Target, deoxyribose-phosphate aldolase from Sarcocystidae: MDAEQQACRAYVARRVISLIDATDLSEGSTEQSVTKLCEDALKIPRAAAVCVWPSAVKFIKKVLPSRLPEAAELTVATVLNFPSGKGSVEVVTSEALRALSDGADELDLVVDWELLNRDANAGEAALRTLVSAVRKVSGSAVLKVILETGMLSSDVPDLVVRASKAALESGADMLKTSTGKVTVNATLPAVRDMCRAIKEYQEVHKDSRIVGIKIAGGVKSLDVCAQYLNLVSDALGADFVTKRTFRIGASSLLAGAREFVL

Starting nanobody, numbered sequentially along its chain: EVQLVESGGGLVQAGGSLRLSCVASGITLNILGNAWYRQPPGNERDWVATILPDETKYADSVKGRFTVSRDNAKNTLYLQMNSLEPEDTATYYCWDGIKMIWGQGTLVTVSS

Modelled complex:
Amino acid sequence: MDAEQQACRAYVARRVISLIDATDLSEGSTEQSVTKLCEDALKIPRAAAVCVWPSAVKFIKKVLPSRLPEAAELTVATVLNFPSGKGSVEVVTSEALRALSDGADELDLVVDWELLNRDANAGEAALRTLVSAVRKVSGSAVLKVILETGMLSSDVPDLVVRASKAALESGADMLKTSTGKVTVNATLPAVRDMCRAIKEYQEVHKDSRIVGIKIAGGVKSLDVCAQYLNLVSDALGADFVTKRTFRIGASSLLAGAREFVL
Amino acid sequence: EVQLVESGGGLVQAGGSLRLSCVASGITLNILGNAWYRQPPGNERDWVATILPDETKYADSVKGRFTVSRDNAKNTLYLQMNSLEPEDTATYYCWDGIKMIWGQGTLVTVSS
């Protein structure tokens, strides 16, 4: 392999690594596994963030830096209402406040996607109520809204677009496809619909509010990642693809991508 | 199965233009790591151009004359070659950096 081929592959891998939310949402998560996740995320080039259980946030922000000083620089995402999406507004806003007090930078909120399937009007109203309530208590934290797009019914016209717009209008900074805990997670058609929702939202809201997208669940290879990158770049422009506006949530992609860097 | 197929080569006079195409099948062409190379008769394969998400790069010998682009709807990578010189005579190959595969090549002959 020649020097330009190596440089091309390394550039691609570095770009992808910088967009990864390196994720540990396993039932077997420990301080040791979270420490290793953070060490891996901090290698150069750095991942965009780590995504962990709420119980791990305080450890990463308040304890780990005494042993790993660079951990103070990590962006830490956590999950709310995860994975079911069925918590009450009171319970979920309490989760948000605790995560923020522990130092979370980003909040990945699951909405009631089963209600969206059963009754799109009621599901949208519930989504707006929940997302707005969390937005009101989340301050400057990045709010990502998980729509569970792979589970949304194709029998309801434009349901992904409809839910996406509702989330953005209610204060979401990013639309996120999936929890990773269901049978169908991220898909190209769903991401295409999310991009359409973002584009239509931006046309109506010609302010400087920056909104983005996070692809999660089943993104295990650079090839799969590249398909989503192509789709989003074509729909929203090449300049759209930055760590503020495009993330990949994955538990195994980081290690694989680092092999291309060499 | 997974293939890249180049086309659009041929005989052209110096100063002329050609557009090469590379159609992917069995994979989705991606912008993260696609490139054009060329192999002059009796020589090693030389890098020509690379297309990345936020940048395109060119060999010095082709800057200002060649443009790489893609069309995702057609799953196709392009190389627009203008102001062709006899030194541009070569077999042109497309390359995918994720799968690390080559096309079969398309011959470009530039006569003086």
């Amino acid at each position: 392999m020649d020097a330009e081929q190596q440089a091309c592959r390394a550039y691609v891998a570095r770009r992808v690594i910088s967009l990864i939310d390196a994720t540990d949402l396993s039932e077997g998560s420990t301080e040791q596994s979270v420490t290793k996740l953070c060490e891996d995320a901090l290698k150069i080039p750095r991942a965009a963030a780590v995504c962990v259980w709420p119980s791990a946030v305080k450890f990463i922000k308040k304890v780990l830096p005494s042993r790993l000083p660079e951990a103070a620089e990590l962006t830490v995402a956590t999950v709310l209402n995860f994975p079911s999406g069925k918590g009450s507004v009171e319970v979920v806003t309490s989760e948000a406040l605790r995560a923020l007090s522990d130092g979370a930078d980003e909040l990945d909120l699951v909405v009631d996607w089963e209600l969206l399937n059963r009754d799109a009007n009621a599901g949208e109203a519930a989504l707006r109520t929940l997302v707005s309530a969390v937005r009101k208590v989340s301050g400057s934290a990045v709010l990502k809204v998980i729509l569970e797009t792979g589970m949304l019914s194709s029998d309801v016209p434009d349901l992904v677009v409809r839910a996406s717009k509702a989330a953005l209008e209610s204060g979401a900074d990013m639309l996120k496809t999936s929890t990773g805990k269901v049978t169908v997670n991220a898909t190209l058609p769903a991401v295409r619909d999310m991009c359409r929702a973002i584009k239509e939202y931006q046309e109506v809201h010609k302010d400087s509010r920056i909104v983005g997208i996070k692809i999660a669940g089943g993104v295990k290879s650079l090839d799969v990642c590249a398909q989503y990158l192509n789709l989003v770049s074509d729909a929203l422009g090449a300049d759209f693809v930055t760590k503020r506006t495009f993330r990949i949530g994955a538990s195994s992609l980081l290690a694989g991508a680092r092999e291309f860097v060499l | 199965e997974v293939q890249l197929v180049e086309s659009g080569g041929g005989l052209v006079q110096a100063g002329g233009s050609l557009r090469l195409s590379c159609v992917a099948s069995g994979i989705t062409l991606n912008i993260l790591g696609n490139a054009w190379y060329r192999q002059p008769p009796g020589n090693e394969r030389d890098w020509v151009a690379t297309i990345l998400p936020d940048e395109t790069k060119y060999a010095d010998s082709v800057k200002g004359r060649f443009t790489v682009s893609r069309d995702n709807a057609k799953n196709t990578l392009y190389l627009q070659m203008n102001s062709l010189e006899p030194e541009d005579t070569a077999t042109y190959y497309c390359w995918d950096g994720i799968k690390m595969i080559w096309g079969q090549g398309t011959l470009v002959t530039v006569s003086s």

All structures and binding outcomes here are computed predictions, with no measurements behind them.

## Variant 1: W95E

W95E is predicted to diminish binding. The binder's W95, in CDR3, rests against target Q5 and C8, whereas the glutamate variant finds no reliable binding pose. A smaller, charged side chain probably cannot replace the broad indole surface.

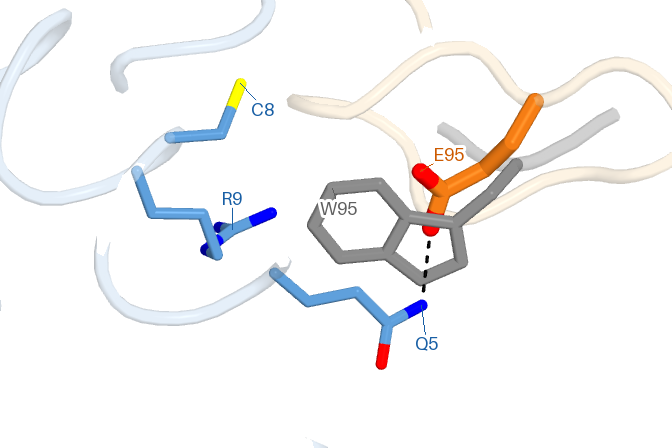
W95E near target Q5, C8 and R9, with the old side chain gray, the new one orange and target residues blue. Here and below, any dashes link polar atoms that lie close in one sampled model; a bond that most other predictions lack is treated as absent in the text.

## Variant 2: I31Y/G33A

Predicted affinity is higher with I31Y/G33A in CDR1. I31 only grazes target N230 and S233, while Y31 packs against N230 and makes a backbone hydrogen bond with it. A33 turns glycine's faint touch on target C8 into packing, and binder T50 gains a hydrogen bond to target E4. Either mutation could be responsible, and both enter the current lead.

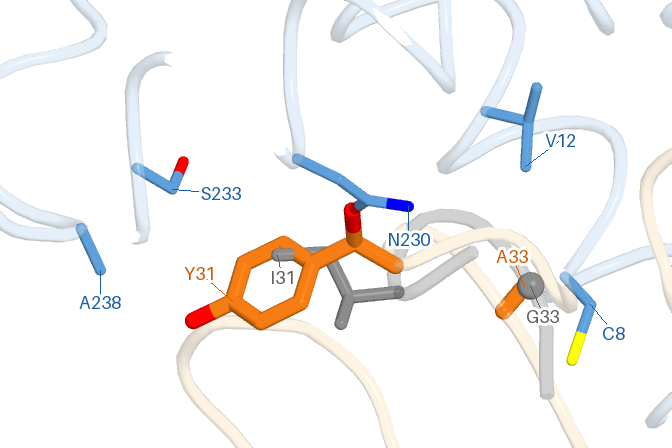
I31Y/G33A with target C8, V12, N230, S233 and A238.

## Variant 3: L52M/D54N

The CDR2 pair L52M/D54N comes out behind in the prediction. Methionine still packs against target Y11, as leucine does, but N54 lacks the aspartate's hydrogen bond to that tyrosine. Binder T50 also loses its bond to target E4. The missing polar contacts may explain the decline, though neither mutation is tested alone.

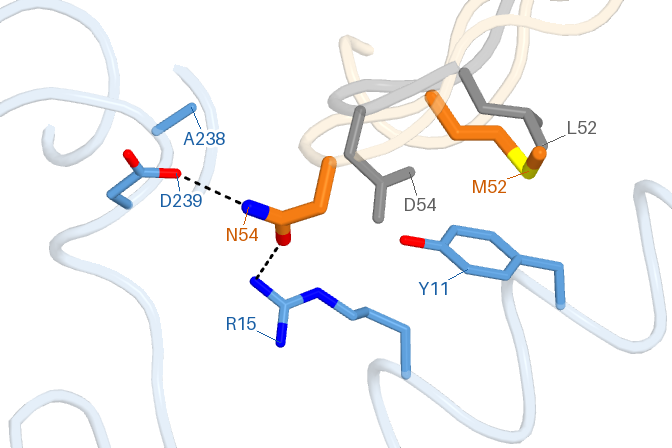
L52M/D54N with target Y11, R15, A238 and D239.

## Variant 4: D54P/G97K

With D54P/G97K, predicted affinity is much lower, and no dependable pose emerges. Proline cannot supply D54's side-chain hydrogen bond to target Y11. In CDR3, lysine puts a long, charged chain where glycine merely brushes target F260. Either could disrupt the fit.

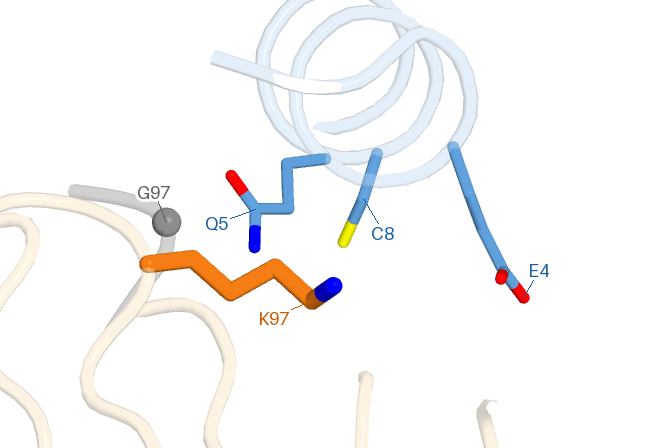
G97K with target E4, Q5 and C8.

## Variant 5: N30K

The N30K variant is predicted to bind far more weakly. N30, in CDR1, lightly touches target A226 and N230, while lysine holds no stable contact. Nearby, binder L32 loses its packing against target V12 and L229, suggesting that the damage comes from displacing a hydrophobic neighbor.

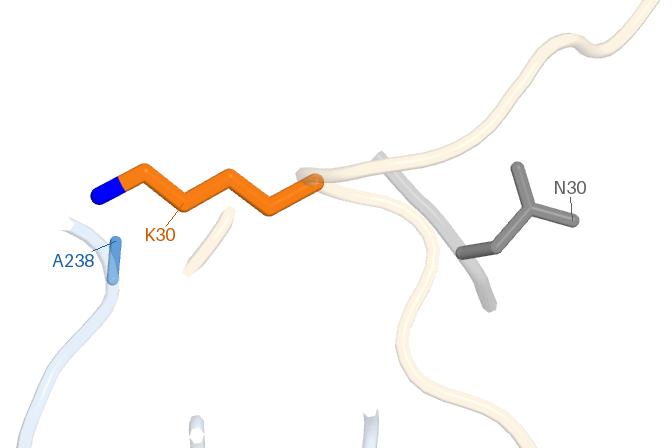
N30K with target A238, the old binder overlaid on the new pose.

## Variant 6: A33M/P53V

Predicted affinity is lower for A33M/P53V. M33 reaches beyond target C8 to Q5 and R9, but V53, in CDR2, gives up proline's packing on target Y11. Despite gains elsewhere, including a salt bridge from binder D54 to target R15, binder W95 leaves C8 and the T50 bond to target E4 disappears. Methionine may crowd this patch, although valine could share the blame.

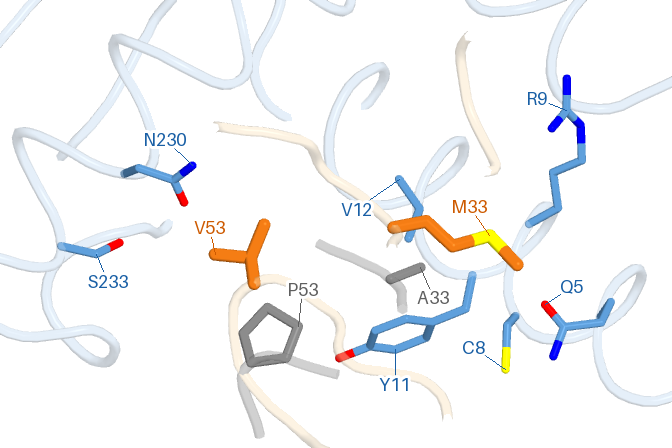
A33M/P53V with target Q5, C8, R9, Y11, V12, N230 and S233.

## Variant 7: P53L

P53L is predicted to boost binding greatly. Where proline packs against target Y11, leucine makes a backbone hydrogen bond with it and reaches target V241. Binder L32 also gains packing on Y11, and binder D54 forms a salt bridge with target R15. Replacing proline frees a backbone NH and relaxes the loop, and leucine's greater reach than valine may matter too. P53L joins the current lead.

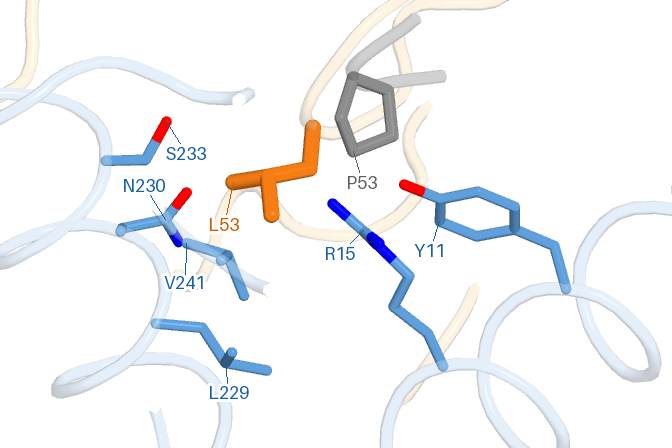
P53L with target Y11, R15, L229, N230, S233 and V241.

## Variant 8: L32I

L32I leaves predicted affinity about the same. Isoleucine loses leucine's contact with target Y11 but keeps V12, A226 and L229, so this nonpolar patch seems to accept either shape. The current lead retains L32.

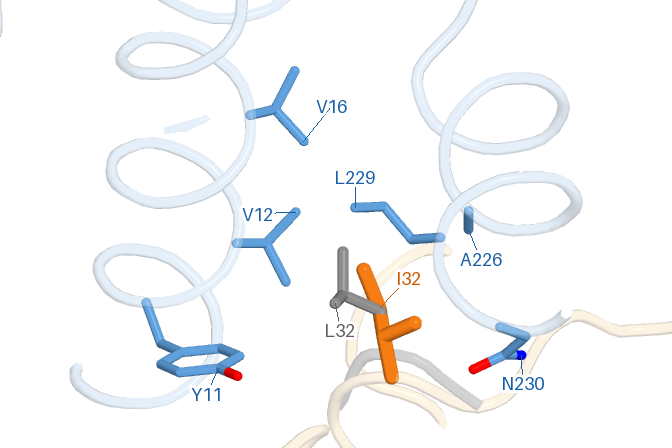
L32I with target Y11, V12, V16, A226, L229 and N230.

## Variant 9: W95H

W95H falls far behind in the prediction. Histidine packs against target Q5 and adds a hydrogen bond to it, but lacks tryptophan's contact with C8. Binder L32, A33 and Y37 also lose packing on target Y11, C8 and D2, respectively. As with glutamate, a smaller polar group appears unable to support the surrounding interface.

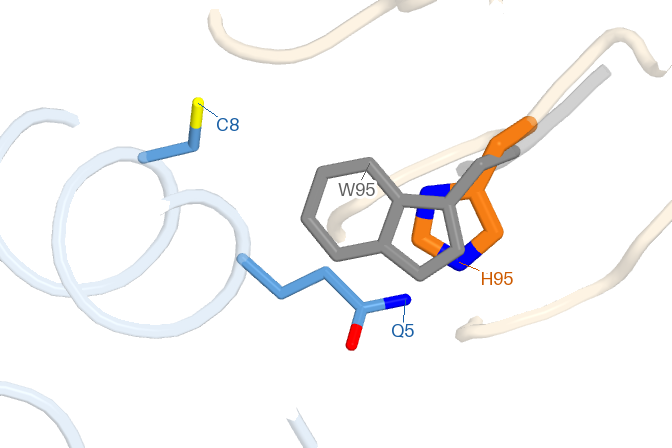
W95H with target Q5 and C8.

## Variant 10: N30T

Predicted binding is essentially unchanged by N30T. In the current lead, N30 lies against target A226 and Q227. Threonine keeps Q227 and hydrogen-bonds to N230 and the A226 backbone, while binder R70 also bonds to N230. These bonds bring no clear gain, perhaps because they replace bonds to water. N30 stays.

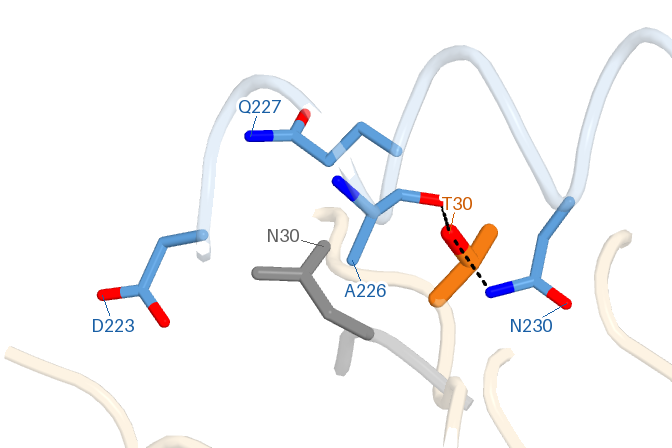
N30T with target D223, A226, Q227 and N230.

## Variant 11: N30Y/I98Y

N30Y/I98Y is predicted to diminish binding sharply. Y30, like lysine earlier, makes no lasting target contact. In CDR3, Y98 packs on target D223 and A226 and bonds to the D223 backbone, but abandons isoleucine's nonpolar partners V12 and L222. The binder's L32 loses target Y11, and its D54 loses R15. One or both rings may be too bulky.

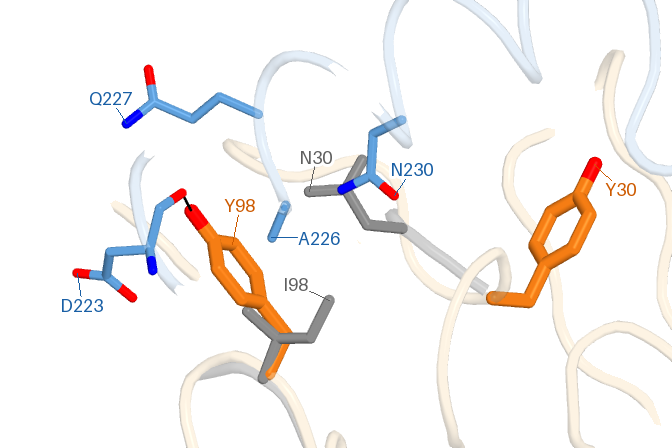
N30Y/I98Y with target D223, A226, Q227 and N230, the old binder overlaid on the new pose.

## Variant 12: L52G/D54I

Predicted affinity is far lower with L52G/D54I, which yields no trustworthy pose. Glycine removes the side chain that packs on target Y11, and isoleucine can make neither aspartate's hydrogen bond to Y11 nor its salt bridge to R15. Together they probably undo CDR2's hold.

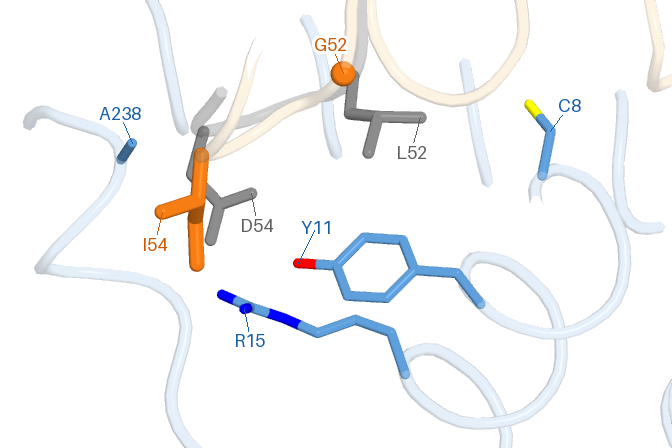
L52G/D54I with target C8, Y11, R15 and A238.

## Variant 13: T50R

T50R is predicted to bind much more weakly. In CDR2, T50 hydrogen-bonds to target E4, but arginine, despite its complementary charge, only skims C8. Binder D54 and E55 gain packing, yet L32 and L53 lose their contacts with target Y11, and A33 leaves C8. The long side chain probably does not fit.

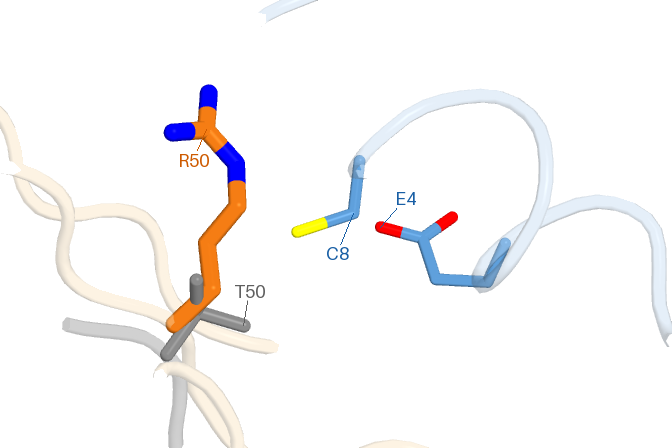
T50R with target E4 and C8.

## Variant 14: G97A

G97A comes out ahead in the prediction. Glycine is only loosely near target R9 and F260, whereas alanine packs against C8 and makes a backbone hydrogen bond with R9. Binder I98 loses contact with target D223, but the added methyl plausibly fills a small gap and steadies CDR3. The current lead takes on G97A.

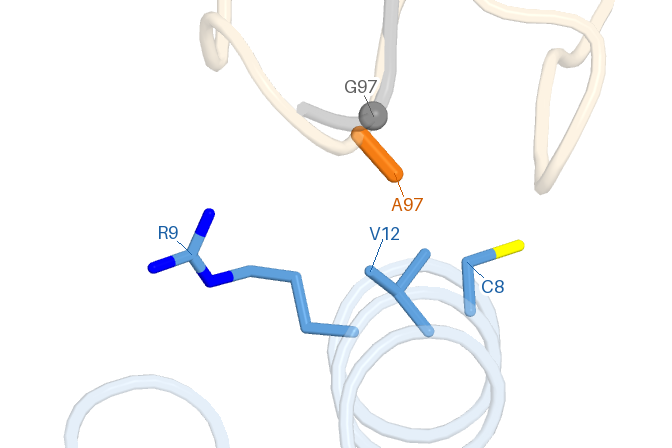
G97A with target C8, R9 and V12.

## Variant 15: K99Q

K99Q makes little difference to predicted affinity. This CDR3 position loses its salt bridge to target D223, and binder I98 loses its packing on target V12. The contacts do not explain why this costs so little. K99 is kept.

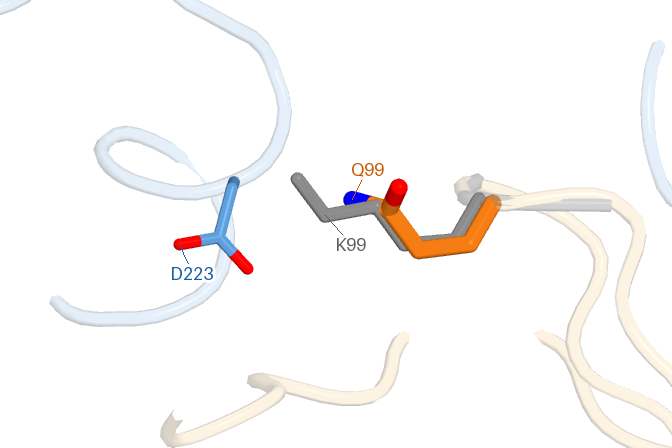
K99Q with target D223.

## What the predictions favor

The best design carries I31Y/G33A/P53L/G97A and is predicted to bind far more tightly than the starting nanobody: EVQLVESGGGLVQAGGSLRLSCVASGITLNYLANAWYRQPPGNERDWVATILLDETKYADSVKGRFTVSRDNAKNTLYLQMNSLEPEDTATYYCWDAIKMIWGQGTLVTVSS

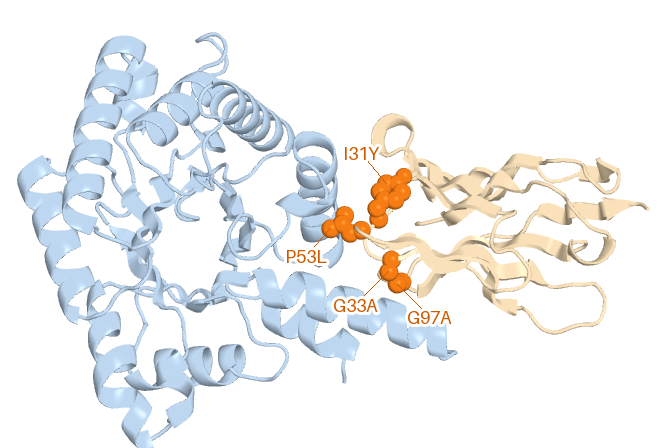
The final complex, with the target pale blue, the binder pale orange and side chains that differ from the start as orange spheres.

The predictions favor close packing along the target's N-terminal helix. Around target Q5, C8 and R9, they call for a large aromatic at binder 95 and small alanines at 97 and, less certainly, 33. Target V12, L222, A226 and L229 suit aliphatic side chains at binder 32 and 98. Around target Y11, the preferred combination is leucine at binder 52 and 53 with aspartate at 54, although 52 and 54 are only ever changed in paired mutations.

Target E4 pairs with the binder's short, polar T50 and charged K57, and binder 30 does best with a small polar residue. Avoid smaller polar replacements for W95, long charged chains at 30 or 50, and proline at 53. An extra hydrogen bond is a poor trade in these models when it comes at the expense of the surrounding packing.